Designing a minibinder against phosphopantetheine adenylyltransferase

The target is phosphopantetheine adenylyltransferase from Candidatus Lokiarchaeota, an enzyme of coenzyme A biosynthesis. The site comprises an exposed strand edge, two flanking helices and nearby loops.

The target sequence, possibly one domain of the protein, is: MADFPRNEFIYDLIGLGGTFDQFHLGHAELIKTAFRFGKHVAIGLTTEKLLDNKIMKEKIHSYTQREQNLKKYIQDEIGVSKQNYTIIPLNDPFGPAITDENLQAHVSSMETYKIAIKINEIRIKKGLPPLVLIVIPIILNQSGNKYSSSEIRKNS

The starting binder, 64 residues long, is: MKLTREEKIEKLEKIAEEILEEAKEILKKENVKKVEVQMVPLVGVSPDDVEKLVLMLKIELKKK

Predicted starting complex, target first:
């Protein structure tokens, strides 16, 4: 198995969250970035309860299928062992990110970083340590365009 | 079809401006001592690849 370059871990515990439906390069870059900086990665995965307001929610794969695909990507494509990550169901947009005092950083994209800003506002009000927010640039697909899960569902 | 280097830099500038505006709002809070915004290369990535730079927003609180 090819090892993902995990040269030096700056953080013991990094978080990120998402729906991870119709897996694409943007999802891959978020996950890889988290594993480059974190020894352990906590991945919040949206449940059907949280998805009620998403555009075309009826085309979204089940939680179980999305979780299975995500595990396969992390273990098979990145080569990270199951000991180095946890997938956590999210029934709300914040989940354990606003309660876990051991969480040190959060990875988001240009499209999703405002959730992380809100998480930090809540953490600060609660007296929890603020997270280091890691924001990655927009990821290009092979045609030079960015695709989100919402855009992929519309076009398929 | 693919973005030029100039177009990639423009996108990076846009996200940096947005993060800096958020940092300014955070700095207004009474219990915040310092906010840092850094542009950092991903570990193991060439610095010539501008879309592999990440922005880090760090908040230091006042001690009480």
């Amino acid at each position: 198995m090819a090892d993902f370059p995990r040269n030096e871990f700056i953080y013991d515990l990094i978080g990120l969250g998402g729906t991870f439906d119709q897996f694409h390069l943007g999802h891959a870059e978020l996950i890889k970035t988290a594993f480059r900086f974190g020894k352990h990665v906590a991945i919040g995965l949206t449940t059907e309860k949280l998805l009620d307001n998403k555009i075309m929610k009826e085309k979204i794969h089940s939680y179980t299928q999305r979780e299975q695909n995500l595990k396969k990507y992390i273990q098979d494509e990145i080569g990270v062992s199951k000991q180095n990550y946890t997938i956590i169901p999210l029934n709300d947009p914040f989940g354990p990110a606003i309660t876990d005092e051991n969480l040190q950083a959060h990875v988001s994209s240009m499209e999703t970083y405002k959730i992380a800003i809100k998480i930090n506002e809540i953490r600060i009000k609660k007296g929890l340590p603020p997270l280091v927010l890691i924001v990655i640039p927009i990821i290009l697909n092979q045609s030079g365009n960015k695709y989100s899960s919402s855009e992929i569902r519309k076009n398929s | 079809m693919k973005l030029t280097r100039e177009e990639k830099i423009e996108k990076l500038e846009k996200i940096a401006e947005e993060i800096l505006e958020e940092a300014k709002e955070i700095l207004k809070k009474e219990n915040v001592k310092k906010v840092e915004v850094q542009m950092v290369p991903l570990v193991g990535v060439s610095p010539d690849d501008v879309e592999k730079l990440v922005l880090m927003l760090k908040i230091e609180l006042k001690k009480k």

Binder residues 55 and 57 pair backbone to backbone with target V135 and L133. The binder's first helix lies against target M110, Y113 and I117, while a loop around binder L42 meets target R36 and F37. All structures and outcomes here are computational predictions, untested by experiment. Each candidate adds mutations to the incumbent, the best binder so far, and is compared with it.

The first candidate, M39P with L61V, is favored by the calculation and becomes the incumbent. Binder position 39 has no steady target contact in either form, and the smaller valine touches target I124 and P130 just as leucine does. Contacts shift along the binder's helix, where A23 now meets target I117, but neither mutation clearly explains the gain.

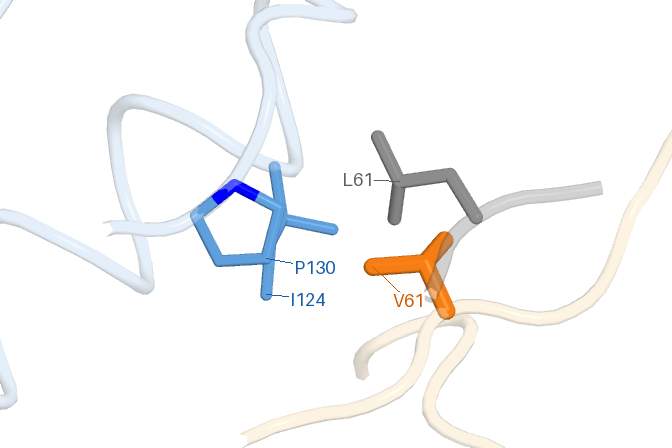
L61V beside target I124 and P130, with the old side chain gray, the new one orange and target residues blue. Throughout, dashed lines are the polar contacts of just the one model drawn; the discussion ignores those that don't recur across predictions.

E30F with I59L is computed to be unfavorable. Phenylalanine removes a like-charge pairing with target E121 and adds contact with target I124, both seemingly helpful. Leucine, however, keeps only target P130 and loses N120. Isoleucine, which branches close to the backbone, may suit this strand better, though either mutation could be responsible.

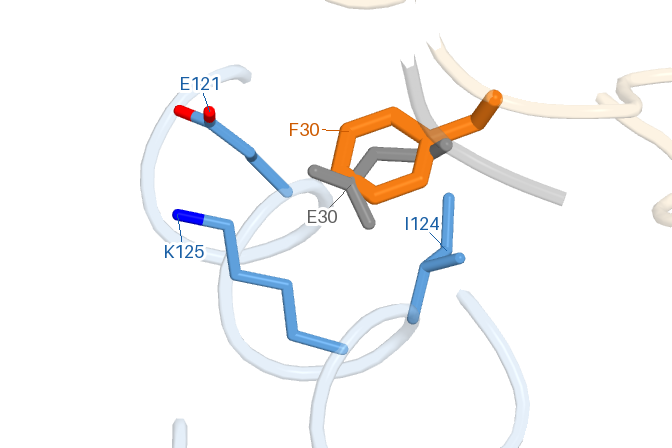
E30F with target E121, I124 and K125.

The pair M56E and K58E is strongly disfavored. Binder M56 lies against target F37, V132 and I134, whereas glutamate finds no steady partner. The binder shifts, and its position 58 moves from target V132 to M110. A plausible reading is that carboxylates, which are costly to strip of water, fit this hydrophobic patch poorly.

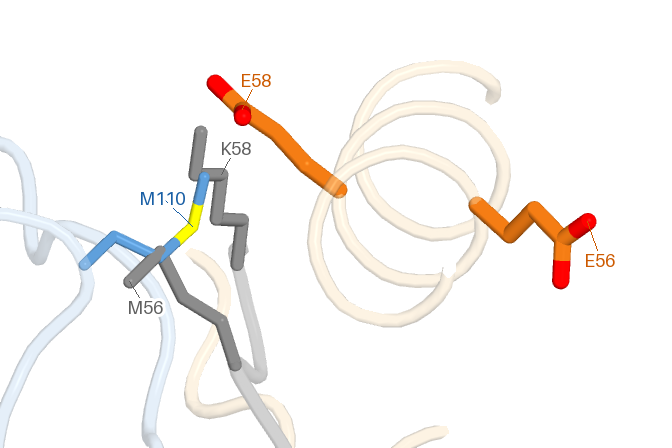
M56E and K58E near target M110, with the old binder laid onto the new pose.

E22D with E51L is predicted to be tolerated, without gain, so the incumbent stays. The shorter aspartate adds a hydrogen bond to target Y113 and a salt bridge to target K114, while leucine touches target I139 as glutamate does. New polar bonds need not improve a design.

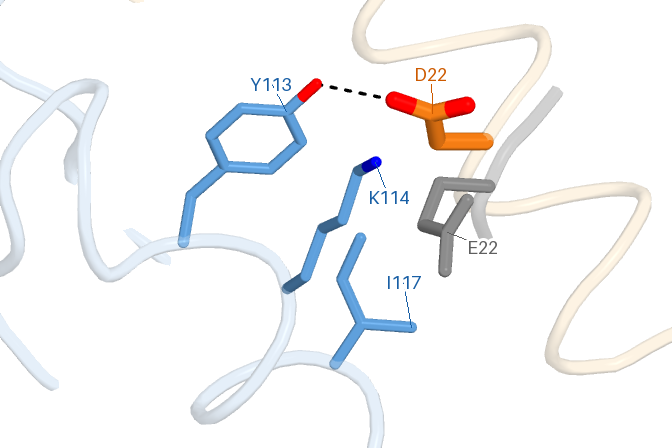
E22D with target Y113, K114 and I117.

For K2H with E18L, the calculation shows essentially no change. Binder position 2 has no steady target contact, and position 18 only grazes target M110 and Y113 with either side chain. Leucine presumably buries too little surface to matter.

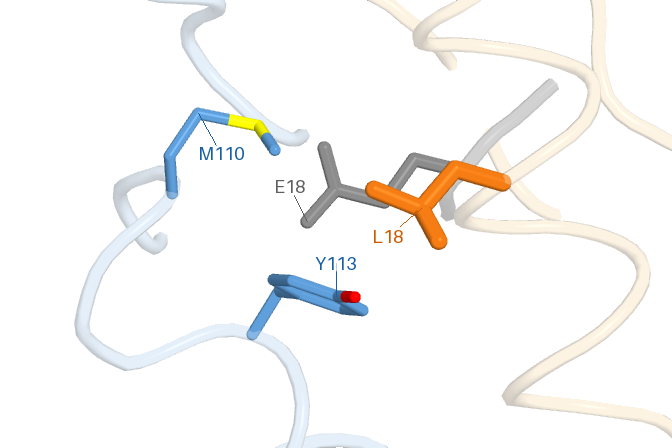
E18L near target M110 and Y113.

E22I with S46G also comes out computationally neutral. Isoleucine rests on target Y113 and K114 as glutamate does, suggesting that a charge is optional here. Binder position 46 makes no lasting contact before or after.

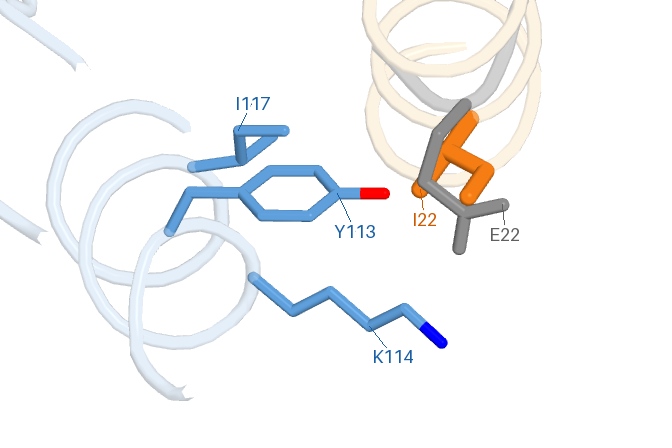
E22I with target Y113, K114 and I117.

K11Y with L57Y is predicted to be tolerated but no better. The binder's new Y11 merely brushes target I138. Its Y57 trades side-chain contacts with target I117 and L133 for V135, yet keeps the backbone hydrogen bond to L133. Preserved strand pairing may explain the tolerance.

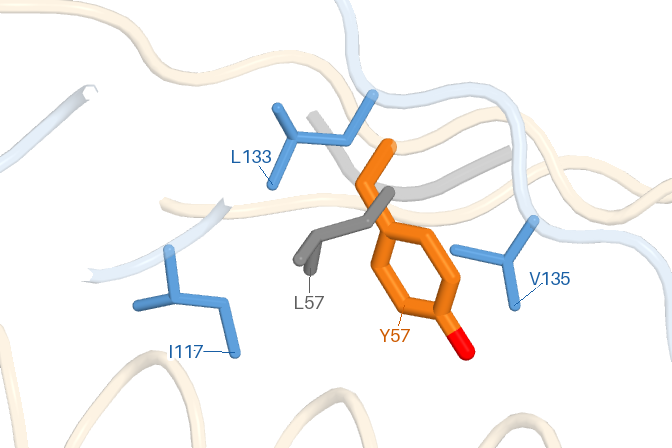
L57Y with target I117, L133 and V135.

The calculation favors I15Q with E22D, and both are carried forward. Glutamine retains contact with target M110 and P137, exchanges I139 for I138, and hydrogen bonds to the I138 backbone, which isoleucine's side chain cannot do. Aspartate again bonds to target Y113 and K114. Since E22D brings no gain alongside E51L, glutamine is the likelier contributor, although it is never tried alone.

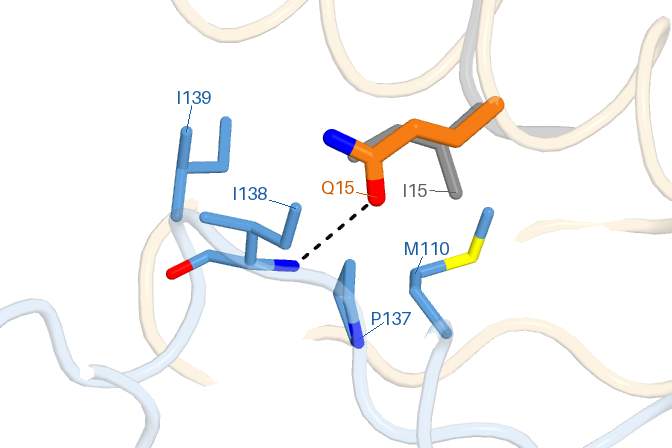
I15Q with target M110, P137, I138 and I139.

L27I with I59K is predicted to be severely damaging. In the incumbent, binder L27 contacts target I117 and E121, and binder I59 contacts target N120 and P130. The candidate has no reliable placement on the target, so its contacts cannot be read. Lysine may disturb a nonpolar contact, or isoleucine may fit the helix poorly.

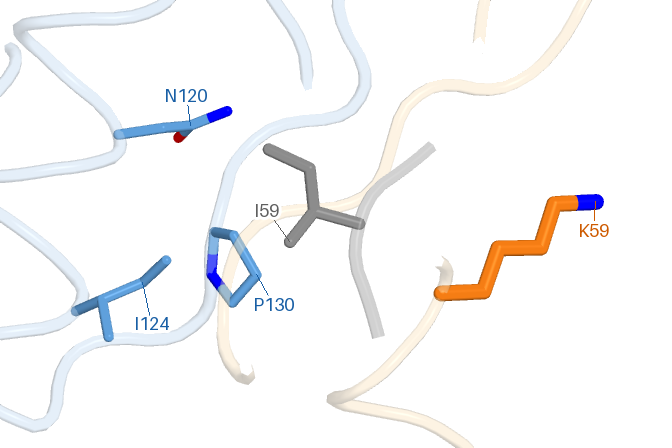
I59K laid onto the earlier design's pose, with target N120, I124 and P130.

I19Y with V54Y is computed to be highly unfavorable. Binder Y19 loses target M110 but gains I117 and a hydrogen bond to the L133 backbone. Binder Y54 spreads beyond target F37 and I134 to T33, I136 and L140, and hydrogen bonds to R36. Meanwhile, binder V43 loses its hold on target R36 and F37. The large rings probably crowd the interface, gaining contacts at their neighbors' expense.

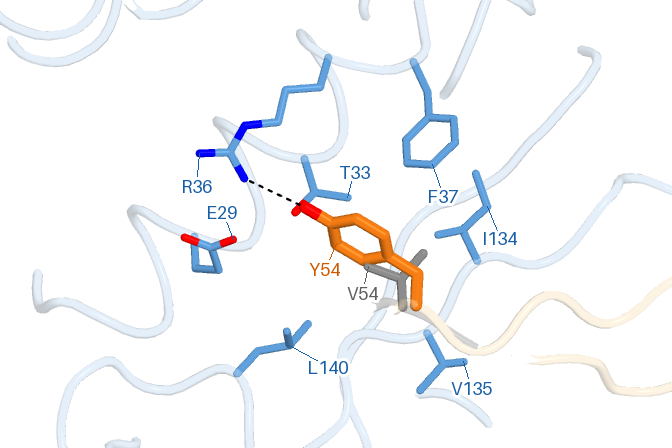
V54Y among target residues including T33, R36, F37, I134 and L140.

The calculation strongly disfavors D22W with E51L. Tryptophan still hydrogen bonds to target Y113 but loses K114, and leucine gives up glutamate's faint contact with target I139 and L140. The binder shifts, separating its A23 from target I117. Because E51L is tolerated in an earlier pairing, and isoleucine at 22 is too, tryptophan's bulk is the likelier problem.

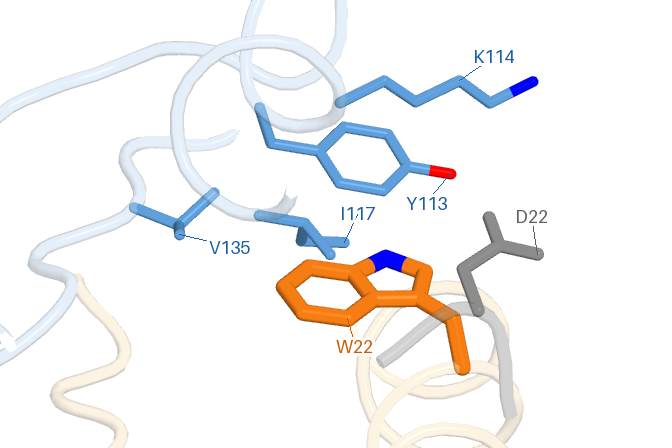
D22W with target Y113, K114, I117 and V135.

E30K with M56F is predicted to make little difference and is not kept. Lysine turns the like-charge pairing with target E121 into a salt bridge. Phenylalanine keeps target V132 and I134 and also reaches target Y11 and F37. The patch appears to accept an aromatic ring, but the contacts do not explain why these additions bring no gain.

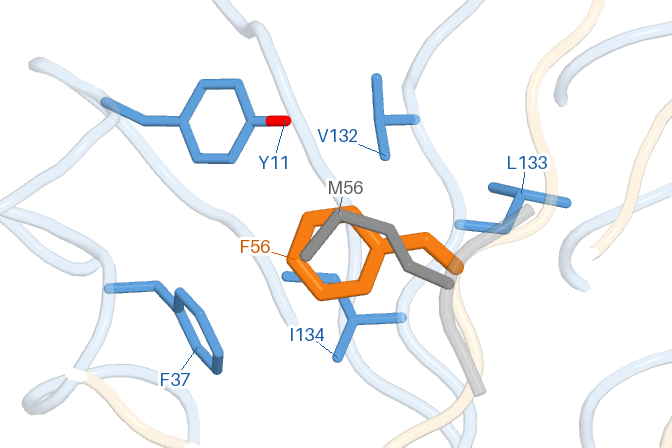
M56F with target Y11, F37, V132, L133 and I134.

A23Q with E30Q is disfavored by the calculation. Binder Q23 touches target I117 as alanine does, while binder Q30 leaves target E121 for I124 and keeps K125. Glutamine may be too large at 23, though the contacts do not settle this. Three different replacements for binder E30 have now removed its apparent repulsion without yielding a better candidate.

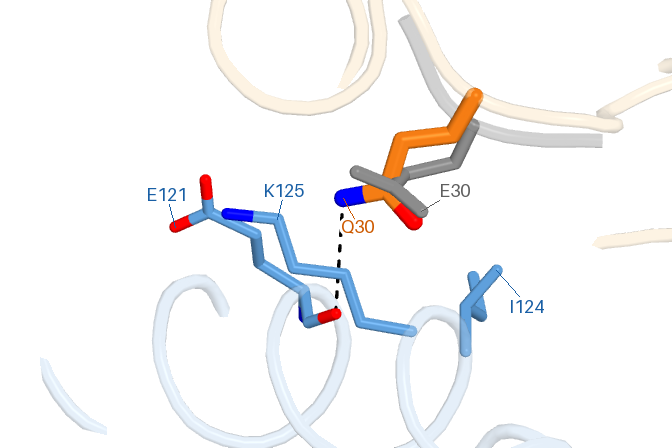
E30Q with target E121, I124 and K125.

V43P with V45Y is predicted to be advantageous and gives a new incumbent. Proline stays against target R36 and F37, although valine's contact with target I10 and backbone hydrogen bond to R36 are lost. Tyrosine lies against R36 and hydrogen bonds to it, where valine hardly reaches. Proline may stiffen the loop while the larger side chain covers the arginine, but their contributions are not separated.

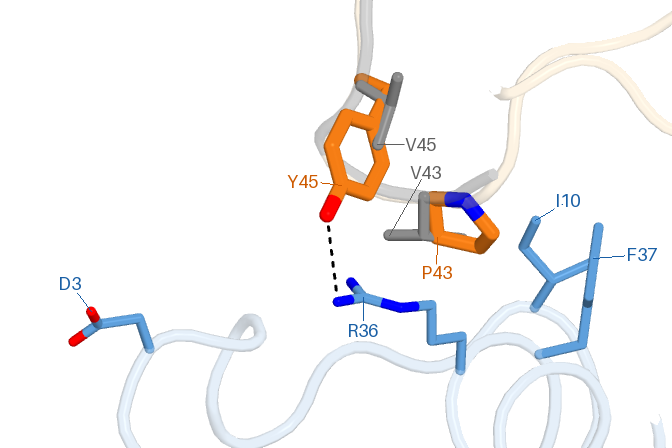
V43P and V45Y with target D3, I10, R36 and F37.

D22V with Y45L is computed to be about level with the incumbent, which is retained. Valine gives up the polar bonds to target Y113 and K114, and leucine gives up the bond to target R36, yet both keep touching those partners. Fit may matter more than these bonds, although a new hydrogen bond from binder E18 to target Y113 could compensate.

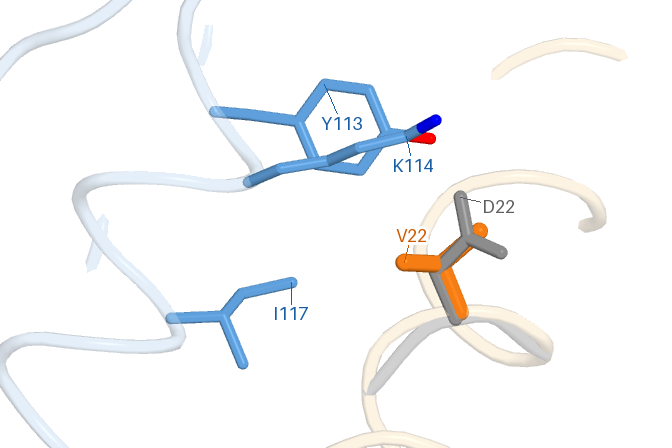
D22V with target Y113, K114 and I117.

K11Q with Y45F is predicted to be tolerated, with no advantage. Glutamine keeps lysine's contact with target I139 and adds a hydrogen bond to the target L140 backbone. Phenylalanine rests on target R36 without a hydroxyl, again suggesting that tyrosine's hydrogen bond is dispensable.

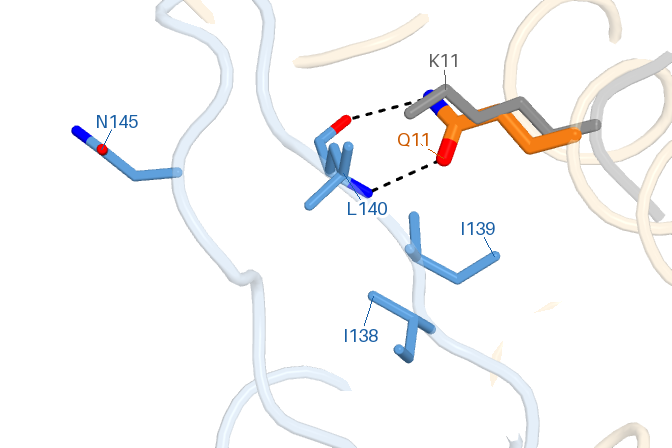
K11Q with target I138, I139, L140 and N145.

The best design overall carries I15Q, E22D, M39P, V43P, V45Y and L61V. The calculation favors it by a wide margin over the start and models its interface confidently.

Its sequence is: MKLTREEKIEKLEKQAEEILEDAKEILKKENVKKVEVQPVPLPGYSPDDVEKLVLMLKIEVKKK

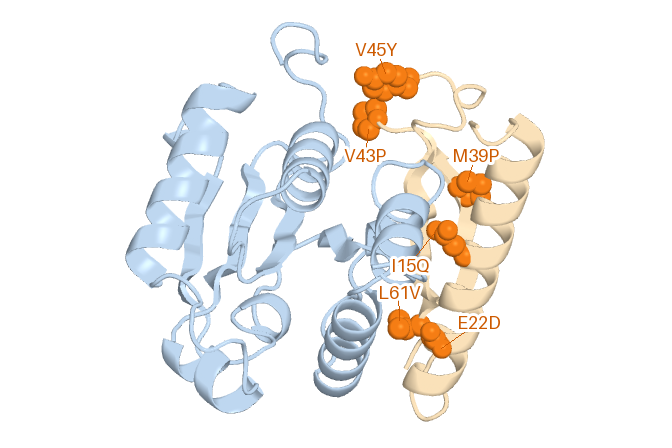
The final complex, with the target pale blue, the binder pale orange and side chains that differ from the start as orange spheres.

Because the mutations come in pairs, lessons about single positions remain inferences. The predictions favor a binder whose residues 55 and 57 pair with the target's strand at V135 and L133, with nonpolar side chains around them: valine at 54 against target F37 and I134, methionine or phenylalanine at 56 against target V132, and isoleucine at 59 and valine at 61 near target P130.

On the binder's helix, they favor glutamine at 15 to meet the target I138 backbone, isoleucine at 19, and alanine at 23 and leucine at 27 against target I117. Position 22 accepts acidic or aliphatic side chains of modest size beside target Y113 and K114. In the loop, they favor proline at 43 with tyrosine, phenylalanine or leucine at 45 covering target R36.

The largest predicted losses warn against acidic residues at 56 and 58, lysine at 59 combined with isoleucine at 27, tyrosines at 19 and 54 together, and tryptophan at 22. An extra contact or salt bridge is not in itself a sign of stronger predicted binding.